The target is the bacterial autoinducer 2-degrading protein LsrG.

Target sequence: MYVVTVVFQVKPANAADFRASVLAQAQNSLQREPACKRFDVCFDPQSPERVFLYELYDDRAAFDAHTQTEHFAQFSAAVEGWVEDKTLSFWHLD

Starting nanobody, numbered sequentially rather than by an antibody scheme: QVQLQESGGGTVQPGGSLKLSCSAAPEIIYAALAMGWFRQAPGQEREFVAGIRWARGITYYADSVKGRFTISRDNAMNAVYLQMNSVKAEDTAVYYCAAGSRSREDYSAEEFSYWGQGTQVTVSS

Modelled complex:
């Protein structure tokens, strides 16, 4: 299976709005993408501006399809001005 | 692995036009906050040309190209374009496509983690 991990650093002033948006995106992926098997959203309890995602897809093609969804595009546009840094890593789950 | 690939380079006359394309793998698009074009002439440091915030399409330009070059994106194709109009001899360079995961509004090369191999543009009469 294909794993994507993301660490966001967001502007402190936008941390609450980002939290709402990223939780909605997680629900959209799980509800609308049959090949998205897991989408965990984790918050740093000491730094509300730091957010970790664990995303699990059937394969690379399922991740490629995720990046083309309207809900991903809407999420990305909504949060773009709030994000200071975004770090990705890619893995295989055997 | 992760890949950016430029195309569309070539020779063009002064005052002419040329369109550069850059295709990105989906993981680049998912990672990127911004994409852009840099260029490097022989004996020069790599310089910023144009940038675009991926999600909202907000564009930025170096002063030397404002009004002549246009950056754009195509979400369906995972592509970024540079339309070069009214080209000048000083536009001769290798043009690099780049993608970055940081939001530091100075558009320095250090903000860009992913780079293409470059495509040559030559302006000659």
């Amino acid at each position: 299976m294909y794993v994507v991990t993301v660490v966001f650093q967001v502007k402190p002033a936008n941390a609450a709005d980002f939290r709402a948006s990223v939780l909605a995106q997680a629900q959209n992926s799980l509800q609308r993408e049959p090949a998205c098997k897991r989408f965990d959203v984790c918050f740093d309890p000491q730094s509300p501006e730091r957010v970790f995602l664990y995303e699990l897809y059937d394969d690379r093609a399922a991740f490629d399809a995720h990046t083309q969804t309207e809900h991903f595009a809407q999420f990305s546009a909504a949060v773009e001005g709030w994000v200071e840094d975004k770090t990705l890593s890619f893995w295989h789950l055997d | 692995q992760v890949q950016l690939q430029e195309s569309g380079g070539g020779t063009v006359q002064p005052g002419g036009s040329l369109k550069l394309s850059c295709s990105a793998a989906p993981e680049i698009i998912y990672a990127a906050l911004a994409m852009g074009w840099f260029r490097q002439a022989p004996g020069q440091e790599r310089e910023f040309v144009a940038g675009i915030r991926w999600a909202r399409g907000i564009t930025y330009y170096a002063d030397s190209v404002k009004g002549r070059f246009t950056i754009s994106r195509d979400n369906a194709m995972n592509a970024v374009y540079l339309q070069m109009n009214s080209v000048k001899a000083e536009d001769t360079a290798v043009y690099y496509c780049a993608a970055g995961s940081r939001s530091r509004e100075d558009y320095s090369a250090e903000e860009f983690s992913y780079w293409g191999q470059g495509t040559q543009v030559t302006v000659s009469s």

All structures here are computed, not measured, as is every verdict on whether a change helps, hurts or preserves binding.

The first mutant is S103->N in the binder's CDR3, where serine pairs backbone to backbone with target strand residue E84. In its presence, predicted binding appears unaffected. Asparagine keeps the pairing and adds hydrogen bonds to the backbone of target E80 and V83, apparently to little profit. The starting design remains the template.

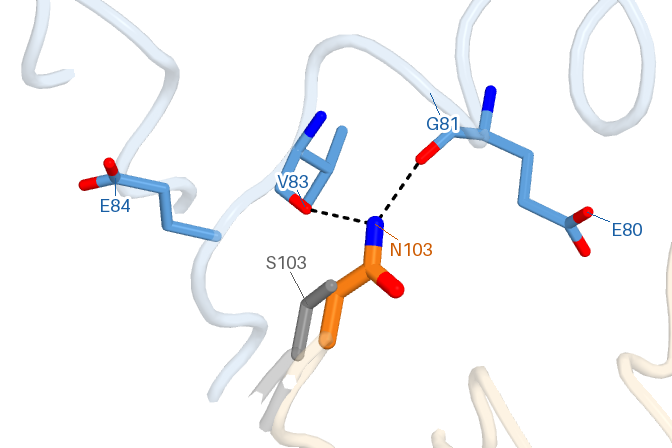
S103->N near target E80, V83 and E84, with the old side chain gray, the new one orange and target residues blue. In every panel, a dashed line is a polar contact in that particular model; the text follows the consensus of the predictions, so the two can differ.

L33->R replaces a CDR1 leucine that rests against target V83 and K86. With arginine in place, the binder is predicted to fall far short of the template. No reliable bound arrangement emerges, perhaps because a long, charged side chain fits poorly against a valine and beside a lysine.

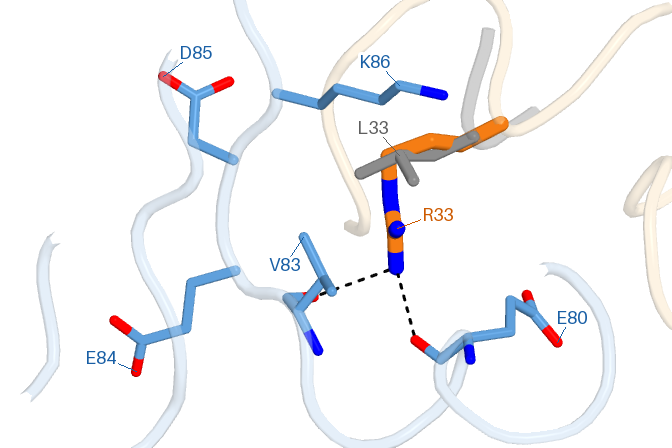
L33->R with target V83, D85 and K86.

Next comes A34->I + R56->S + S103->N. In CDR1, A34 has no lasting target contact; in CDR2, R56 lies against target E80 and hydrogen-bonds to the backbone of target A77; S103 pairs with target E84. Here the combination raises predicted binding and becomes the template. I34 stays off the interface, S56 hydrogen-bonds to target E80, and N103 adds a bond to the target V83 backbone. An unfavorable approach of binder E27 to target D64 also disappears. S103->N was neutral alone, and the gain cannot be assigned to any one substitution.

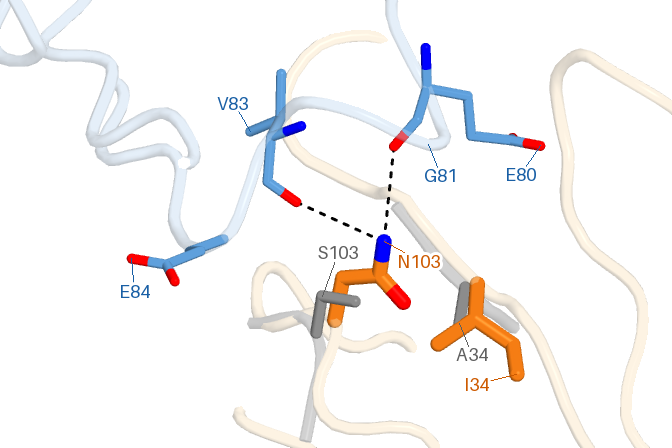
S103->N and A34->I from this mutant, with target E80, V83 and E84.

L33->F changes the leucine that, in this template, leans on target V83. Predicted binding is diminished by it. The ring reaches target D85 and K86 as well, but binder S101 loses a hydrogen bond to the target K86 backbone. Extra bulk probably disturbs the neighboring strand pairing.

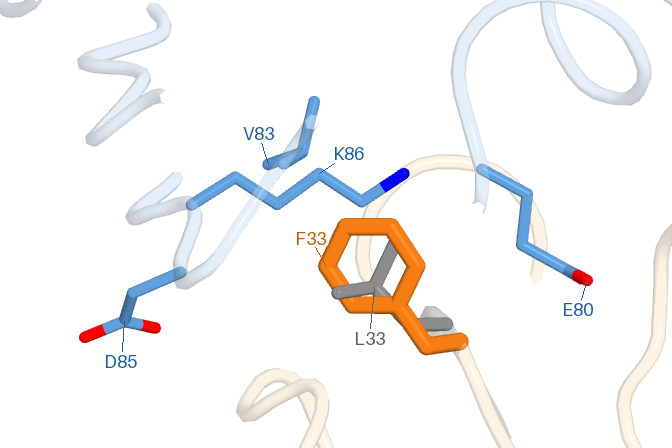
L33->F beside target V83, D85 and K86.

S56->V removes the hydroxyl of a serine that hydrogen-bonds to target E80. The predicted outcome is no change in engagement. Valine nestles against target A77 and E80, while binder A55 loses its backbone bond to E80. Nonpolar contact may make up for the lost polar ones, and serine stays.

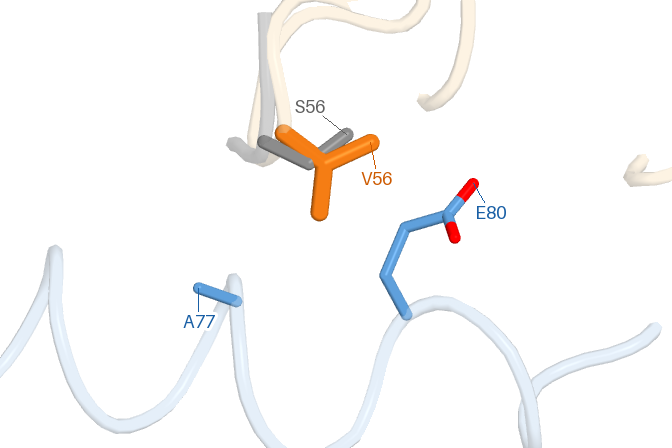
S56->V next to target A77 and E80.

N103->H replaces the asparagine bonded to the backbone of target V83 and E84. With histidine present, modelled binding appears weaker. The E84 pairing survives but the V83 bond does not, suggesting that the ring serves this stretch of backbone less well than a small polar group.

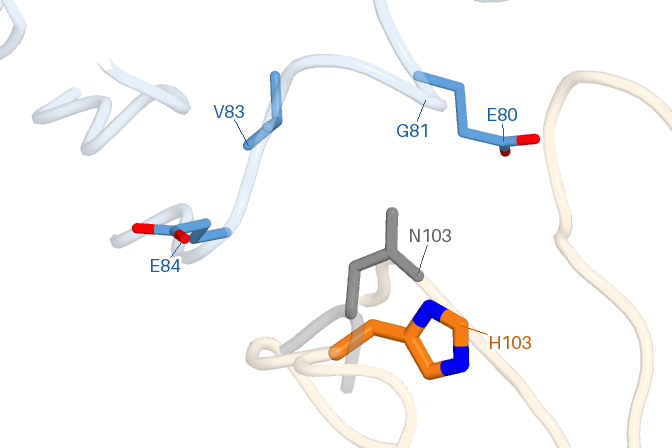
N103->H with target E80, V83 and E84.

S56->R + R102->S + N103->S alters the binder's serine at target E80, a CDR3 arginine that only grazes target E84 and D85, and the asparagine at target V83 and E84. This mutant is expected to underperform the template. R56 lies along target A77 and E80, S102 remains marginal, and S103 keeps the hydrogen bonds to target V83 and E84. These contacts reveal no single culprit.

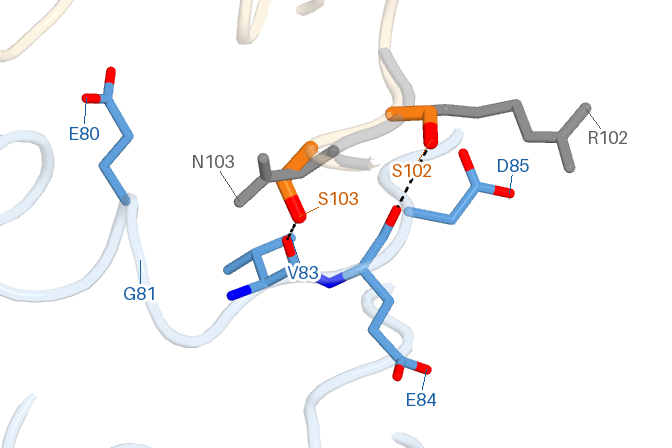
N103->S and R102->S from this mutant, near target V83, E84 and D85.

E27->F replaces a CDR1 glutamate that forms a salt bridge with target R60 and touches target F90. Here the substitution keeps predicted binding steady and is not retained. Phenylalanine gives up the bridge but still meets F90, so nonpolar contact may compensate for the charge pair.

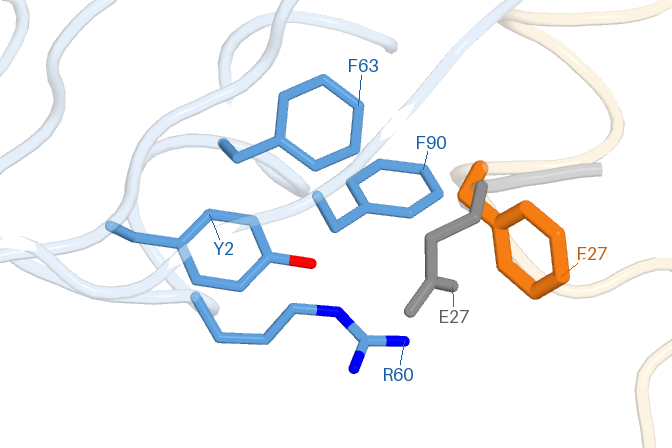
E27->F with target R60, F63 and F90.

Y30->S shortens a CDR1 tyrosine that sits among target V4, V6, F63, T67, F72 and L88 and hydrogen-bonds to target E55. Computed binding is reduced. Serine retains only contact with target F63 and the backbone bond to target K86, probably leaving a largely hydrophobic pocket unfilled.

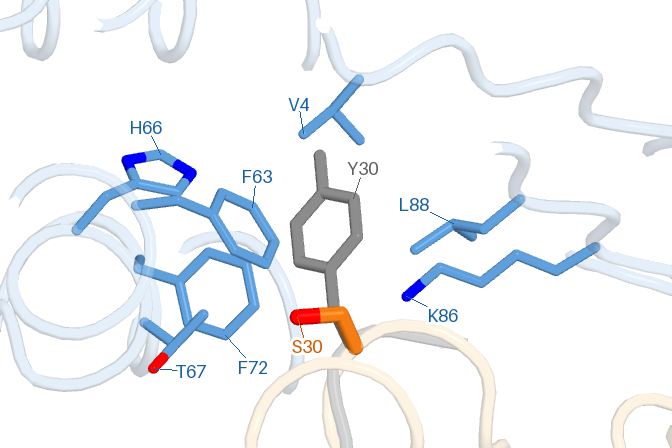
Y30->S amid target V4, F63, T67, F72 and L88.

S56->E puts a carboxylate where serine hydrogen-bonds to target E80. The predicted outcome for engagement is a loss. Glutamate makes a backbone bond to E80 but brings its own negative charge close. Since uncharged valine is tolerated, repulsion is the likely cause.

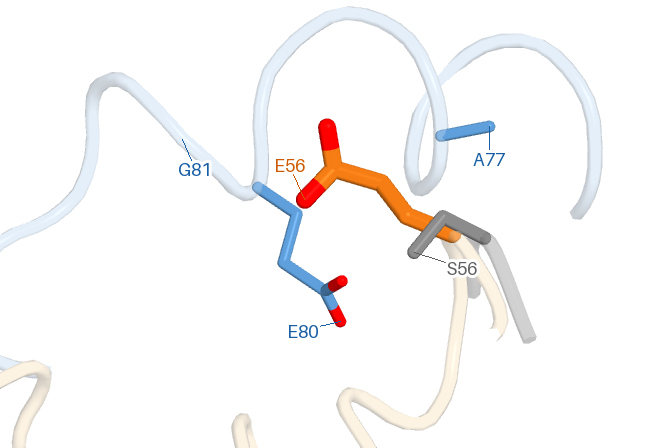
S56->E near target A77, E80 and G81.

E27->I again changes the glutamate that meets target R60 and F90. In its presence, predicted binding appears much the same, and the template stands. Isoleucine settles against target F63, L88 and F90. As with phenylalanine, hydrophobic contact seems a fair trade for the salt bridge.

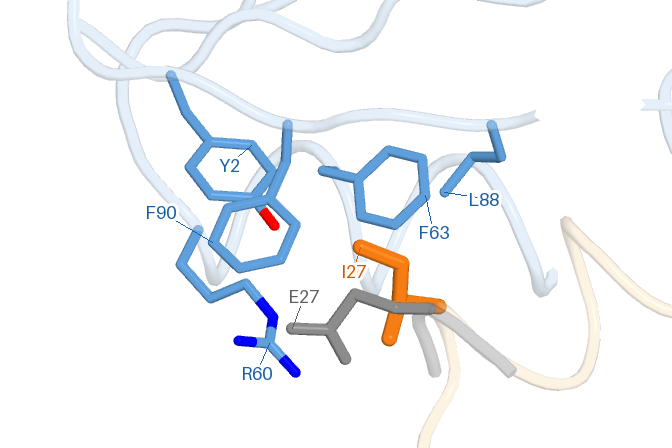
E27->I with target R60, F63, L88 and F90.

N103->R lengthens the residue that bonds to the target backbone at V83 and E84. With arginine in place, the binder is predicted to trail the template. The E84 pairing persists, but the V83 bond goes and the positive charge approaches target K11. Histidine also lost that bond, so size probably matters, with repulsion an added cost here.

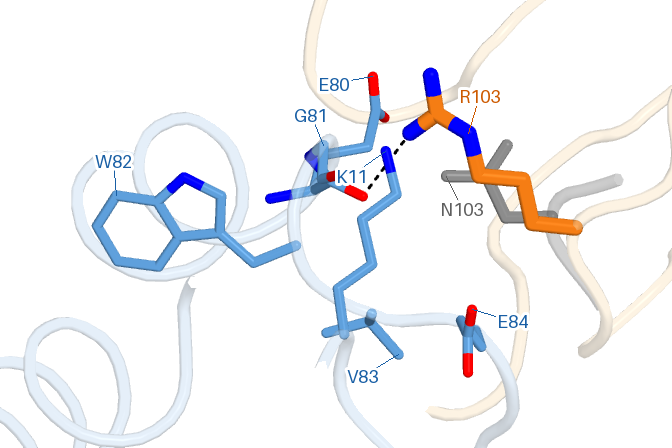
N103->R beside target K11, V83 and E84.

R102->Y replaces the arginine that brushes target E84 and D85. Here the substitution lowers predicted binding, although tyrosine makes firmer contact with D85. A positive charge may suit this acidic spot better than a ring, though the contacts do not establish that.

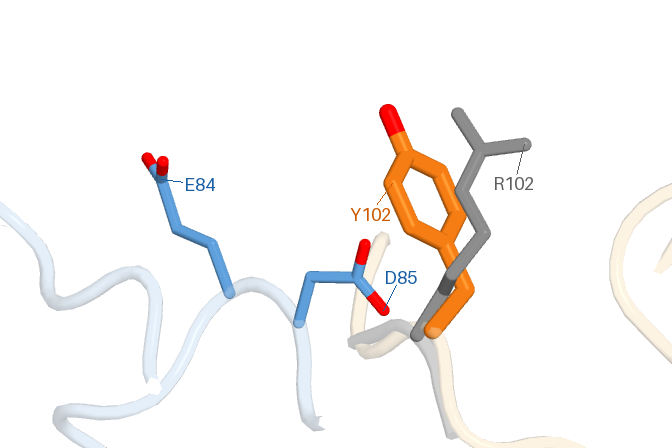
R102->Y with target E84 and D85.

R53->G removes a CDR2 side chain that lies against target E80. Predicted binding is enhanced, and this mutant becomes the template. Glycine scarcely reaches E80, binder A55 no longer rests on it, and binder R102 now meets target D85. Losing an arginine beside a glutamate is not an obvious gain; less crowding or a freer loop might account for it.

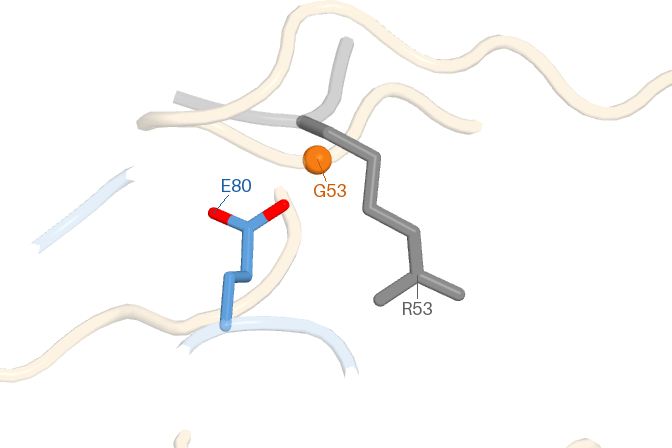
R53->G near target E80.

E27->D trims one methylene from the acid that contacts target R60 and F90. The predicted outcome is an improvement, and it is carried forward. Aspartate keeps the salt bridge and the F90 contact, while binder A32 gains a backbone hydrogen bond to target K86. The shorter side chain may let CDR1 sit more snugly against the strand.

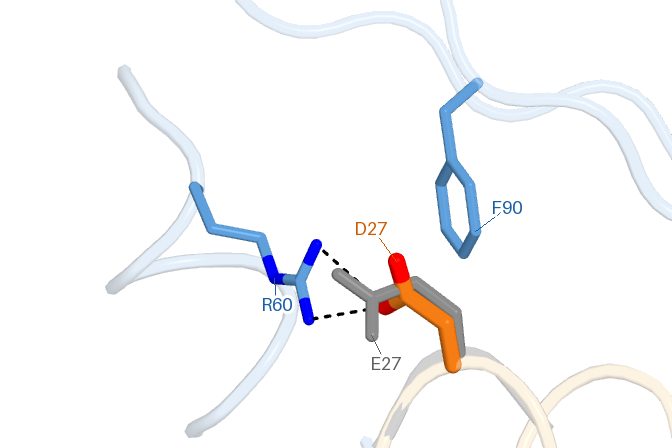
E27->D with target R60 and F90.

G100->S changes a CDR3 glycine that makes no persistent target contact. With serine present, modelled binding appears stronger, and the template takes it up. Serine stays clear of the target too, so contacts offer no explanation. It may stiffen the loop just before binder S101, which pairs with target K86.

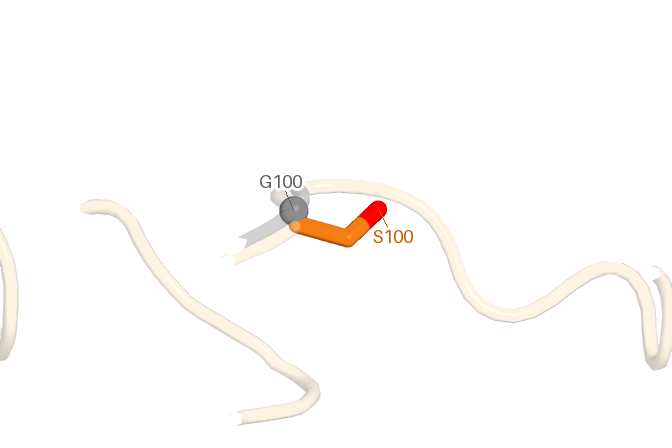
G100->S, with no target residue close enough to draw.

A55->L enlarges a CDR2 alanine that sits against target helix residues S76 and A77, with a backbone bond to target E80. With leucine in place, the binder is predicted to do far worse than the template. No dependable complex is obtained, probably because the helix leaves room for little more than a methyl group.

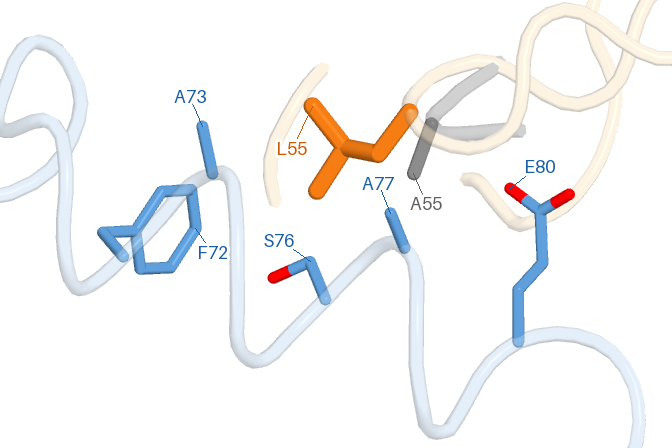
A55->L beside target S76, A77 and E80.

The best design overall carries E27->D + A34->I + R53->G + R56->S + G100->S + S103->N. It is predicted to bind far better than the starting nanobody, with a confidently modelled interface.

Final sequence: QVQLQESGGGTVQPGGSLKLSCSAAPDIIYAALIMGWFRQAPGQEREFVAGIGWASGITYYADSVKGRFTISRDNAMNAVYLQMNSVKAEDTAVYYCAASSRNREDYSAEEFSYWGQGTQVTVSS

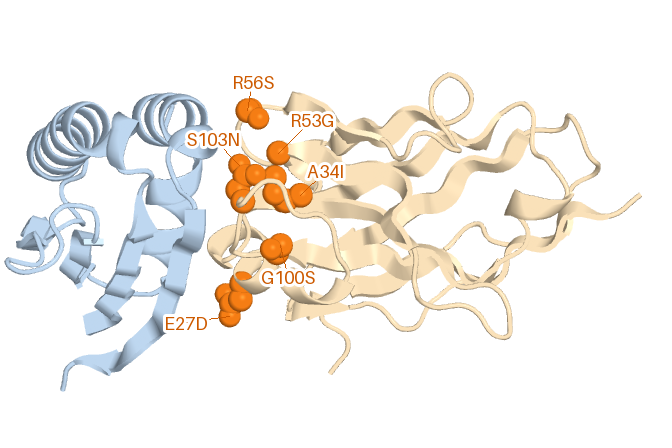
The final complex, with the target pale blue, the binder pale orange and side chains that differ from the start as orange spheres.

In CDR1, the predictions favor a large aromatic at binder position 30, where the final tyrosine contacts target F63, T67, L88 and F90 and hydrogen-bonds to target D64. They favor a short acid at 27 facing target R60, though hydrophobic residues there match glutamate, and leucine at 33 against target V83 and K86. In CDR2 they favor glycine at 53, alanine at 55 and a small uncharged residue at 56, with the backbone of 54 to 56 hydrogen-bonding to target E80.

In CDR3, binder S101 and N103 pair with the target backbone at K86 and E84, and a small polar side chain suits 103. Binder R102 and E105 form salt bridges with target D85 and K11, and serine is preferred to glycine at 100. The predictions argue against added bulk at binder positions 33, 55 and 103, shrinking Y30, tyrosine at 102, an acid facing target E80 and a positive charge near target K11.